Designing a minibinder against Baculoviral IAP repeat-containing protein 5.2

Target sequence: MWHQRMDFARDDQTKMYFYENRLQTFVGWPFEEGCFCTPENMAKAGFIHTPSDNSPDIAQCFFCMKELEGWEPEDDPEKEHKAHSPNCDFILLKKTVDSLTVEEFLKLQKERQKFIIRKACGQAVDKFEEAVKVKRAKIIQTAMGEE

Starting binder sequence: QKEKERELIKRYREVMKEIIEFKAEWNKALVDLLIDLLNEVKDNDDNDDDVIDDIFDQFVEIREIILDLIDDLKKDPREIFKRNQ

Computed backbone of the complex, before any changes:
Amino acid sequence: MWHQRMDFARDDQTKMYFYENRLQTFVGWPFEEGCFCTPENMAKAGFIHTPSDNSPDIAQCFFCMKELEGWEPEDDPEKEHKAHSPNCDFILLKKTVDSLTVEEFLKLQKERQKFIIRKACGQAVDKFEEAVKVKRAKIIQTAMGEE
Amino acid sequence: QKEKERELIKRYREVMKEIIEFKAEWNKALVDLLIDLLNEVKDNDDNDDDVIDDIFDQFVEIREIILDLIDDLKKDPREIFKRNQ
């Protein structure tokens, strides 16, 4: 049971609950020696590295989906996480993930699914709002006979 | 004078057709998103009415945003055609 629970918890859906898997995502992270927001401290605070071509320092909490960028060397990842996502169940945990009961883990997984859903829906709204801006410009041009 | 009026009516119809098609495109995208989210929850085997209810609550909100912004898109061409009557 305990070993099978651990194997299940390390599958693709749940592997980011574990520190070592989050740490491995930090490839090309700009803050290493002499910084406080190191890959290690970022991963401890629940972040995974999600860079884009334009921003190499984007990190996202695996649980609440909050994306943060614009990091400075002295930033405390845990403090920044709590400030920007105070209701994240992961950053509020008082236990290690390894010490959770099955019931406690399943409750966390339900809350994580809600954050994932809200993130996906927010991204869809953002894409729609962008598309509206482009369409509005085209509609005005057509209405005025400019083409 | 009648030629100018026909041209304005033609452009207005063209604009409204584009808005209707844009709305239909994004309504389809919303339905596709809903199906994807429901399949994600189904595949986890830990389905909960609470999570499914959250999905539908999000979709009610998104649908209202779509309707509001589509109505806003109609305002500019309506004003342009009023001014050119």

All structures and binding effects here, however plausible, are computed rather than measured.

Round 1 logs tyrosine in place of the binder's Leu73 and alanine in place of Ile80. Predicted affinity for the target: much worsened. In the starting design, these second-helix residues cover the target's Val132, Arg136 and Ile139, and its Ala143 and Met144, respectively. The variant cannot be placed reliably, so crowding by the ring and lost coverage from alanine are only possible causes.

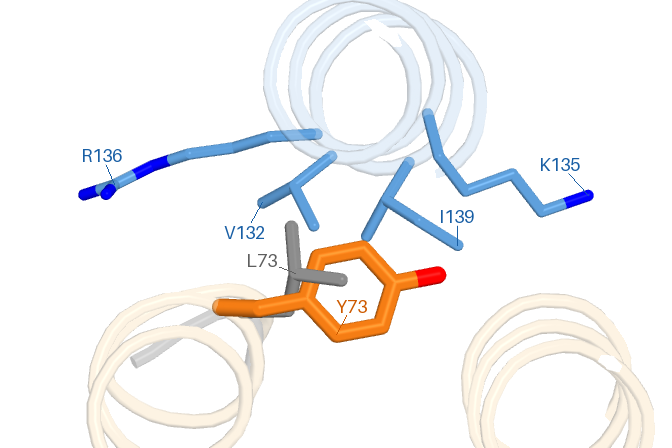
Tyrosine in place of binder Leu73 near target Val132, Arg136 and Ile139, with the old side chain gray, the new one orange and target residues blue. The close-ups each come from a single predicted structure, whose polar contacts are dashed; only those that persist from model to model count as bonds in the text.

Summary for round 2, asparagine in place of Gln58 and arginine in place of Leu69: a predicted improvement. Asn58 stays against the target's Cys121. Arg69 keeps leucine's contacts with target Phe128 and Val132 and adds a salt bridge to Glu129. Arginine's long stem and charged tip plausibly suit a greasy patch with an acidic rim, though neither swap is tested alone. Both carry forward in the new incumbent, the best design so far.

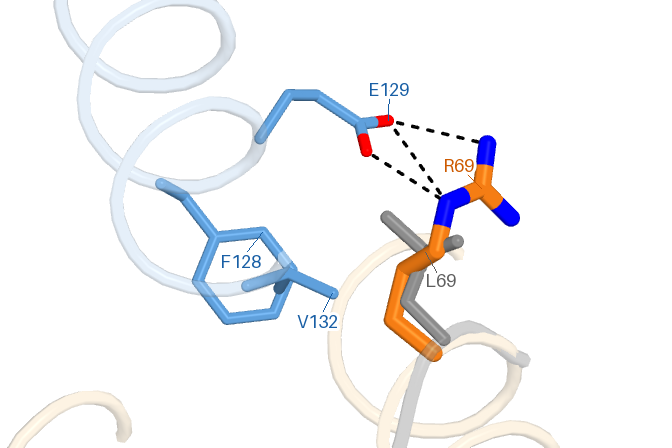
Arginine in place of binder Leu69, with target Phe128, Glu129 and Val132.

Round 3's variant has alanine in place of Val15 and valine in place of Ile55; predicted affinity roughly matches the incumbent's. In the first helix, Ala15 gives up the target's Ile139 but keeps Thr142 and Ala143, while binder Glu18 gains a hydrogen bond to Thr142. Val55 still reaches target Ile117. Losses and gains may offset each other, and neither swap is kept.

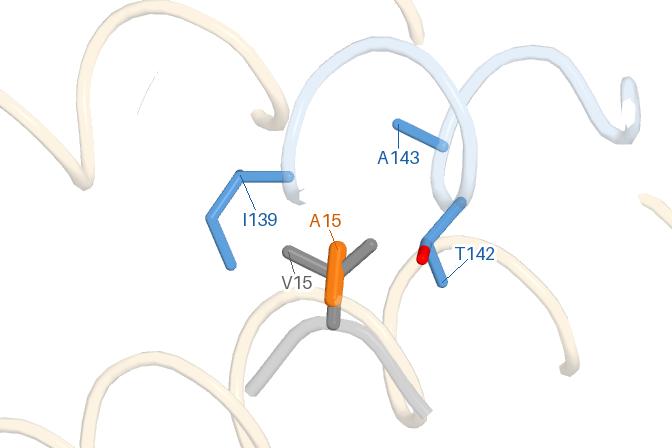
Alanine in place of binder Val15, with target Ile139, Thr142 and Ala143.

Note for round 4: aspartate in place of Glu18 and leucine in place of Val51 are expected to leave the complex about as stable. Glu18 only grazes the target, whereas Asp18 forms a salt bridge with its Lys135. Leu51 adds target Lys114 to valine's contacts with Lys110 and Gln113. These additions may be too exposed to water to matter, and the incumbent stays.

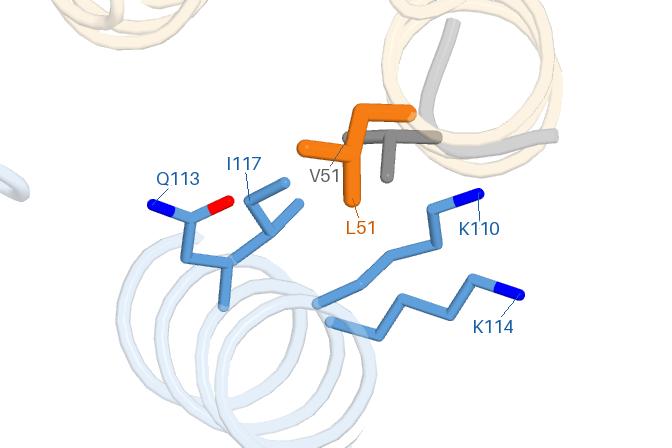
Leucine in place of binder Val51, with target Lys110, Gln113, Lys114 and Ile117.

If we introduce glutamate in place of Asp50 and valine in place of Ile62 in round 5, the models show steady binding. The longer acid pairs with the target's Lys110 as well as Lys114, but remains near the like-charged Glu111. Val62 retains target Cys121 and Val125, while binder Asn58 and Ile65 lose contacts. Better charge pairing may be balanced by looser packing, and the pair is dropped.

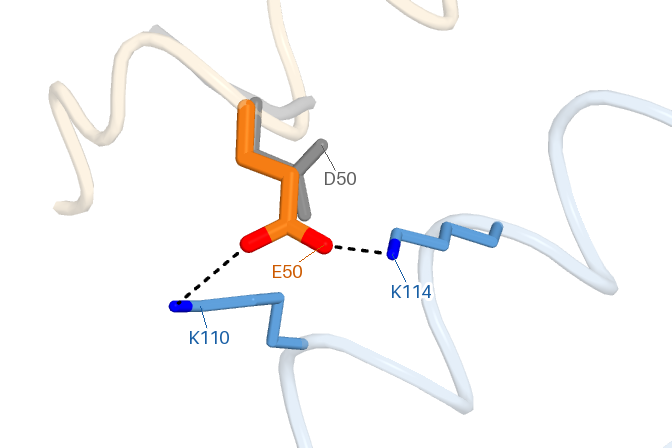
Glutamate in place of binder Asp50, with target Lys110 and Lys114.

Round 6 logs phenylalanine in place of Asp54 and glutamine in place of Asp76. Predicted affinity: maintained. Phe54 trades a salt bridge to the target's Arg118 for nonpolar contact along Lys114, Ile117 and Arg118. Gln76 stays beside target Ile140 but loses the bridge to Arg136. Neither bridge looks essential, although the ring and a new link from binder Glu18 to target Lys138 could be compensating. The incumbent holds.

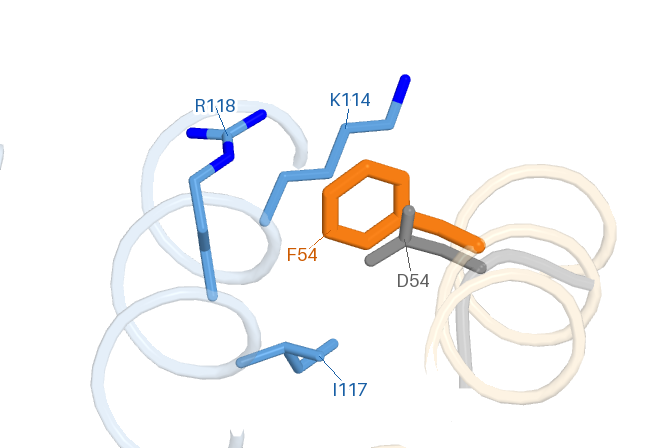
Phenylalanine in place of binder Asp54, with target Lys114, Ile117 and Arg118.

Summary for round 7, tyrosine in place of both Leu33 and Glu40: a predicted setback. Leu33 rests on the target's Cys121; Tyr33 adds Ala124 and hydrogen bonds to the backbone of Ala120 and Cys121. Tyr40 reaches target Phe8, Gln113 and Ile116, where glutamate had no lasting partner. However, binder Leu37 leaves target Ile117, and binder Trp26 leaves Lys127. The rings may push the first helix out of its earlier fit.

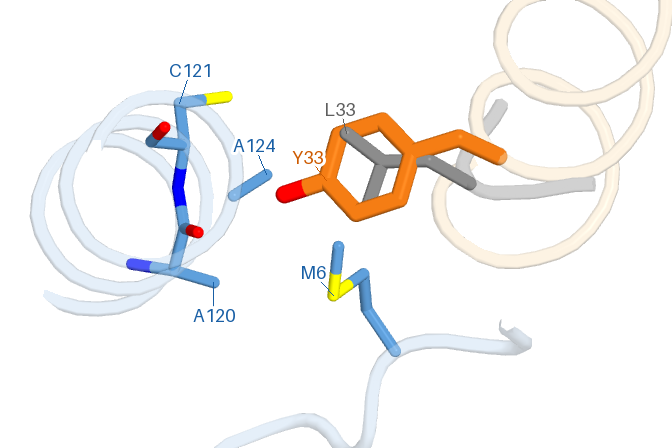
Tyrosine in place of binder Leu33, with target Met6, Ala120, Cys121 and Ala124.

Round 8's variant carries leucine in place of Ile66 and glutamate in place of Arg69; predicted affinity decreases relative to the incumbent. Both positions still touch the target's Phe128. Glu69, though, loses target Val132 and puts a negative charge beside Glu129, where arginine made a salt bridge. Repulsion is the likelier explanation, but the leucine may contribute.

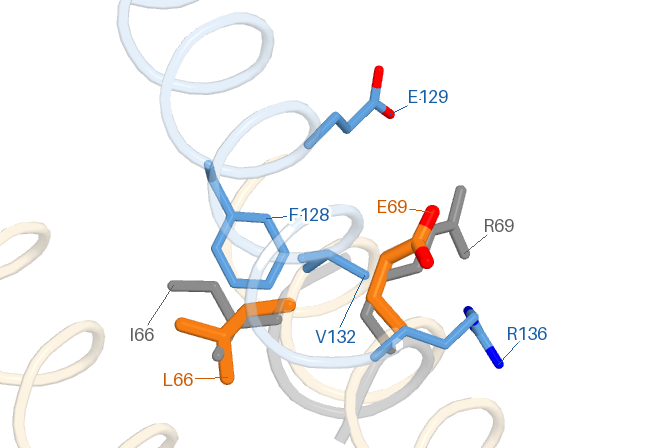
Glutamate in place of binder Arg69 and leucine in place of Ile66, with target Phe128, Glu129, Val132 and Arg136.

Note for round 9: phenylalanine in place of Glu40 and tryptophan in place of Asp50 are expected to weaken the complex. Phe40 finds new contacts with the target's Met6, Gln13, Gln113 and Ile116. Trp50 gives up the salt bridge to target Lys114 and only brushes that residue, while binder Asp54, Asn58 and Ile65 also lose contacts. Removing acids near a lysine-rich stretch may cost more than the rings return.

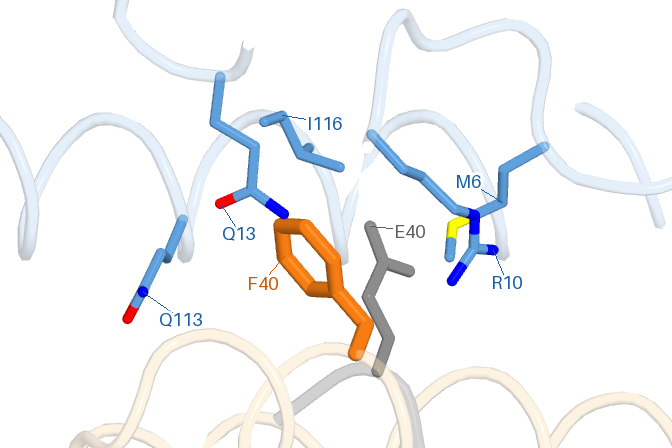
Phenylalanine in place of binder Glu40, with target Met6, Gln13, Gln113 and Ile116.

If we introduce lysine in place of Arg11 and isoleucine in place of Val51 in round 10, predicted binding holds steady. Arg11 hydrogen-bonds to the backbone of the target's Ala143 and Met144, whereas lysine only skims that helix end. Ile51 exchanges target Gln113 for Lys114, and binder Asp50 gains a bridge to Lys110. Arginine's hydrogen bonds appear replaceable in this combination, but the incumbent remains.

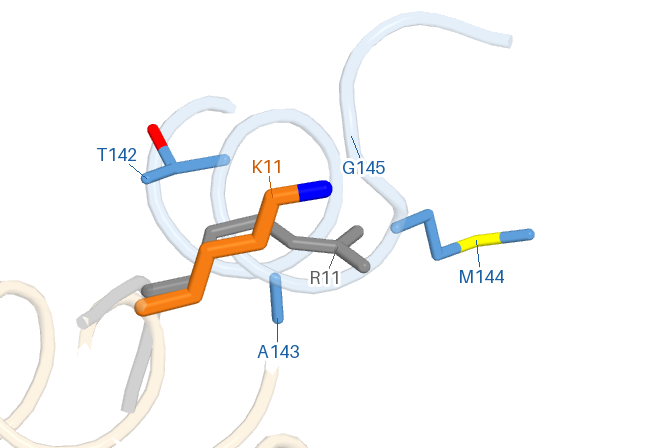
Lysine in place of binder Arg11, with target Ala143, Met144 and Gly145.

Round 11 logs aspartate in place of Glu18 and valine in place of Phe22. Predicted affinity: sharply worsened. Asp18 now lies against the target's Ile139. Phe22 spans target Phe128, Ala131, Val132 and Lys135, and valine reaches only Lys135. Since Asp18 is tolerated in round 4, the probable cause is the gap left by the ring on this hydrophobic patch.

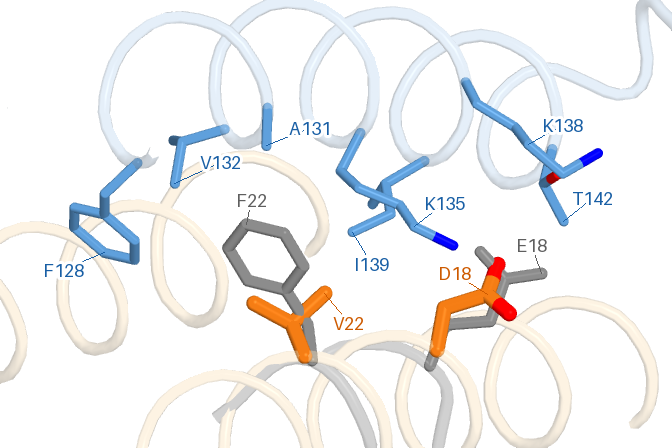
Valine in place of binder Phe22 and aspartate in place of Glu18, with target Phe128, Ala131, Val132, Lys135 and Ile139.

Summary for round 12, tyrosine in place of Asn58 and aspartate in place of Ile66: a large predicted setback. In the incumbent, Asn58 meets the target's Cys121 and Ile66 meets Phe128. The variant has no dependable binding position from which to read contacts. Burying an acid against an aromatic ring is usually costly, and tyrosine may be too large at 58.

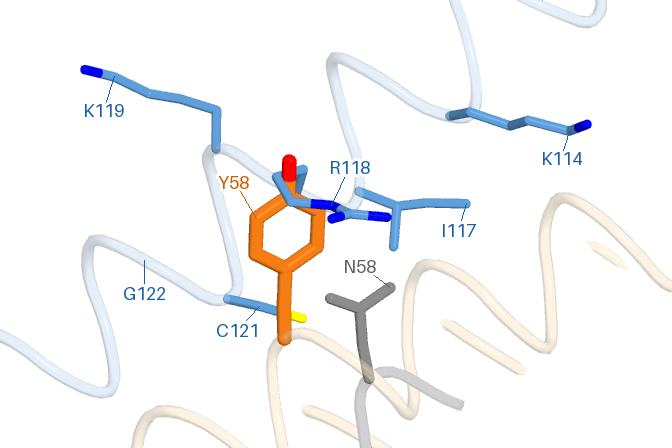
Tyrosine in place of binder Asn58, laid onto the earlier design's pose, with target Ile117, Arg118 and Cys121.

Round 13's variant has valine in place of Phe22 and lysine in place of Arg69; predicted affinity falls far below the incumbent's. The original residues both cover the target's Phe128 and Val132, and the modelled arrangement becomes uncertain without them. Lysine keeps the positive charge, so suspicion falls on Val22, as in round 11. Whether lysine could stand in for arginine remains open.

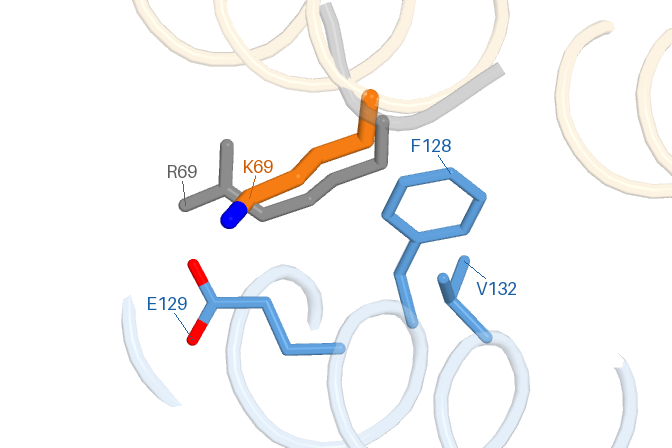
Lysine in place of binder Arg69, with target Phe128, Glu129 and Val132.

Note for round 14: proline in place of Ile55 and glutamine in place of Ile65 are expected to weaken the complex greatly. Ile55 normally contacts the target's Ile117, and Ile65 its Val125 and Phe128. No trustworthy complex emerges. Proline probably disrupts the second helix, since the smaller valine is tolerated there, and glutamine is a polar partner for a greasy surface.

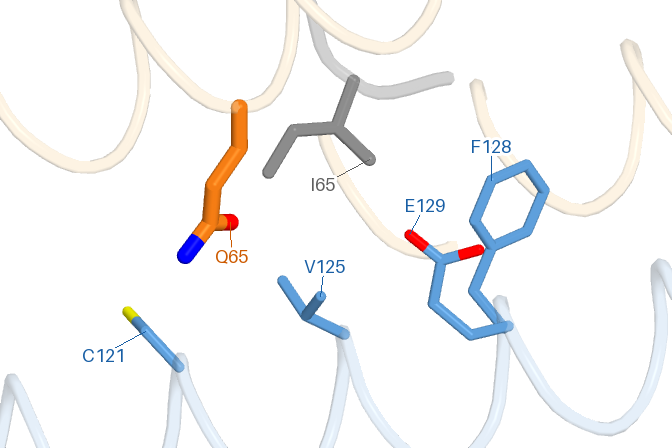
Glutamine in place of binder Ile65, laid onto the earlier design's pose, with target Val125 and Phe128.

If we introduce alanine in place of Val15 and phenylalanine in place of Asp45 in round 15, the prediction is tighter binding. Ala15 again releases the target's Ile139, and binder Glu18 settles against Ile139 and Thr142, hydrogen-bonding to the latter. In the loop between the binder's helices, Asp45 has no stable partner, but Phe45 lies along target Gln109, Lys110 and Gln113. As Ala15 is part of a neutral pair in round 3, the ring is the likelier source of the gain, perhaps by covering those side chains' nonpolar stems. Both swaps enter the incumbent.

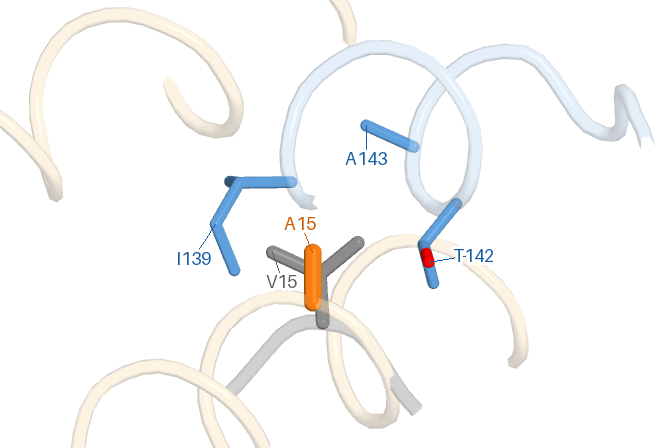
Alanine in place of binder Val15, with target Ile139, Thr142 and Ala143.

Round 16 logs serine in place of Asp36 and glutamate in place of Asp54. Predicted affinity: maintained. Neither residue at 36 engages the target consistently. Asp54 now touches only target Lys114, while Glu54 also reaches Ile117 and forms a salt bridge with Arg118. As in round 6, position 54 seems permissive, and neither swap is kept.

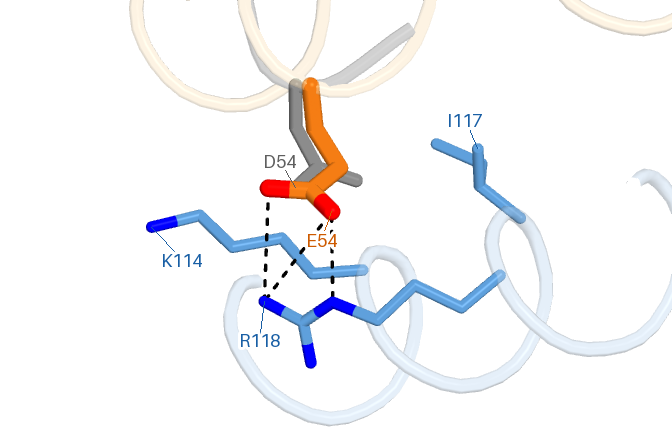
Glutamate in place of binder Asp54, with target Lys114, Ile117 and Arg118.

Summary for round 17, glutamine in place of Leu33 and isoleucine in place of Pro77: a predicted setback. Gln33 makes only glancing contact around the target's Cys121, where leucine sat. Ile77 keeps target Ile139, but binder Leu73 and Asp76 lose Val132 and Ile140, respectively. Either a poorer fit at 33 or a change in local shape without the proline could be responsible.

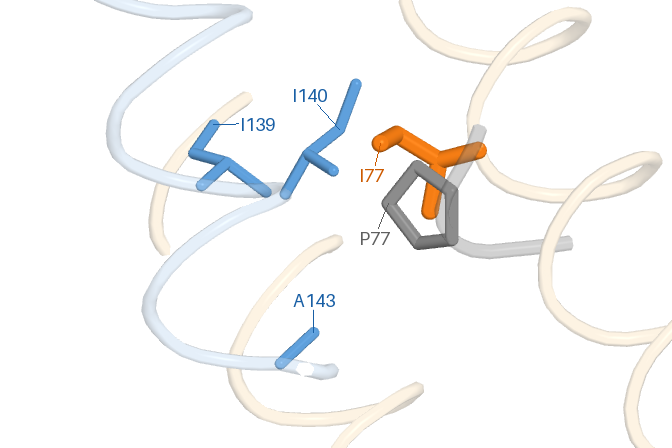
Isoleucine in place of binder Pro77, with target Ile139, Ile140 and Ala143.

Round 18's variant carries isoleucine in place of Trp26 and glutamine in place of Glu61; predicted affinity is about level with the incumbent's. Ile26 keeps the target's Phe128 but loses Lys127 and Ala131, and Gln61 forfeits a salt bridge to Arg118. Elsewhere, binder Asp50 gains a bridge to target Lys110 and other contacts come and go. The contacts do not clearly explain why the losses cost so little. The incumbent stands.

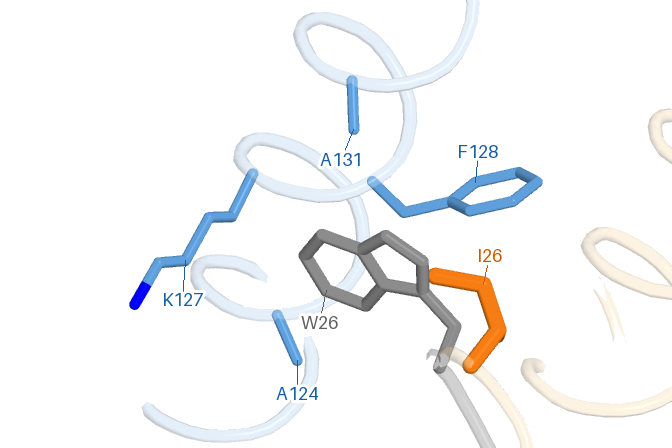
Isoleucine in place of binder Trp26, with target Lys127, Phe128 and Ala131.

The best design overall comes from round 15. It differs from the start by Ala15, Phe45, Asn58 and Arg69, and is predicted to bind better, with a confidently modelled interface.

Final binder sequence: QKEKERELIKRYREAMKEIIEFKAEWNKALVDLLIDLLNEVKDNFDNDDDVIDDIFDNFVEIREIILDRIDDLKKDPREIFKRNQ

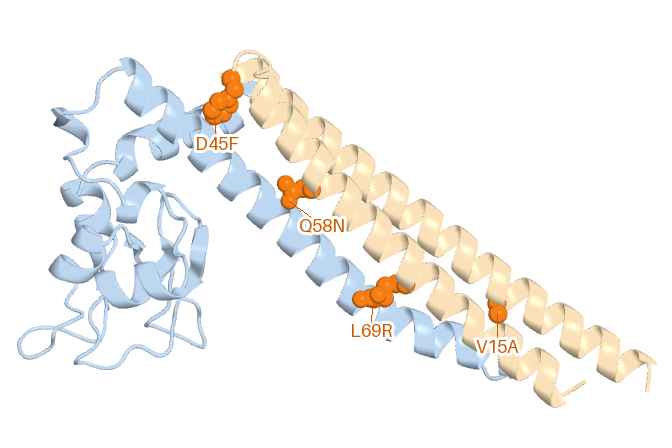
The final complex, with the target pale blue, the binder pale orange and side chains that differ from the start as orange spheres.

The predictions favor a binder whose two helices cover the hydrophobic face of the target's long final helix, from Ile117 to Met144. Around target Phe128 and Val132, they favor a large ring at binder position 22, nonpolar side chains at 65 and 66, and arginine at 69 to reach Glu129. The best design also uses Leu33 and the compact Asn58 at target Cys121, Leu73, Pro77 and Ile80 toward the helix end, and a loop phenylalanine at 45 beside target Gln109, Lys110 and Gln113. Binder positions 11, 15, 18, 26, 51 and 54 look more forgiving, and extra salt bridges near the target's Lys110, Arg118 and Lys135 bring no clear predicted gain.

Because the swaps come in pairs, what to avoid is inferred. The predictions argue against shrinking binder Phe22, placing an acid at 69, putting polar residues at 33, 65 or 66, or breaking the helix with proline at 55. They also disfavor the pairs with new rings at 33, 40, 50, 58 or 73, even where those rings add contacts.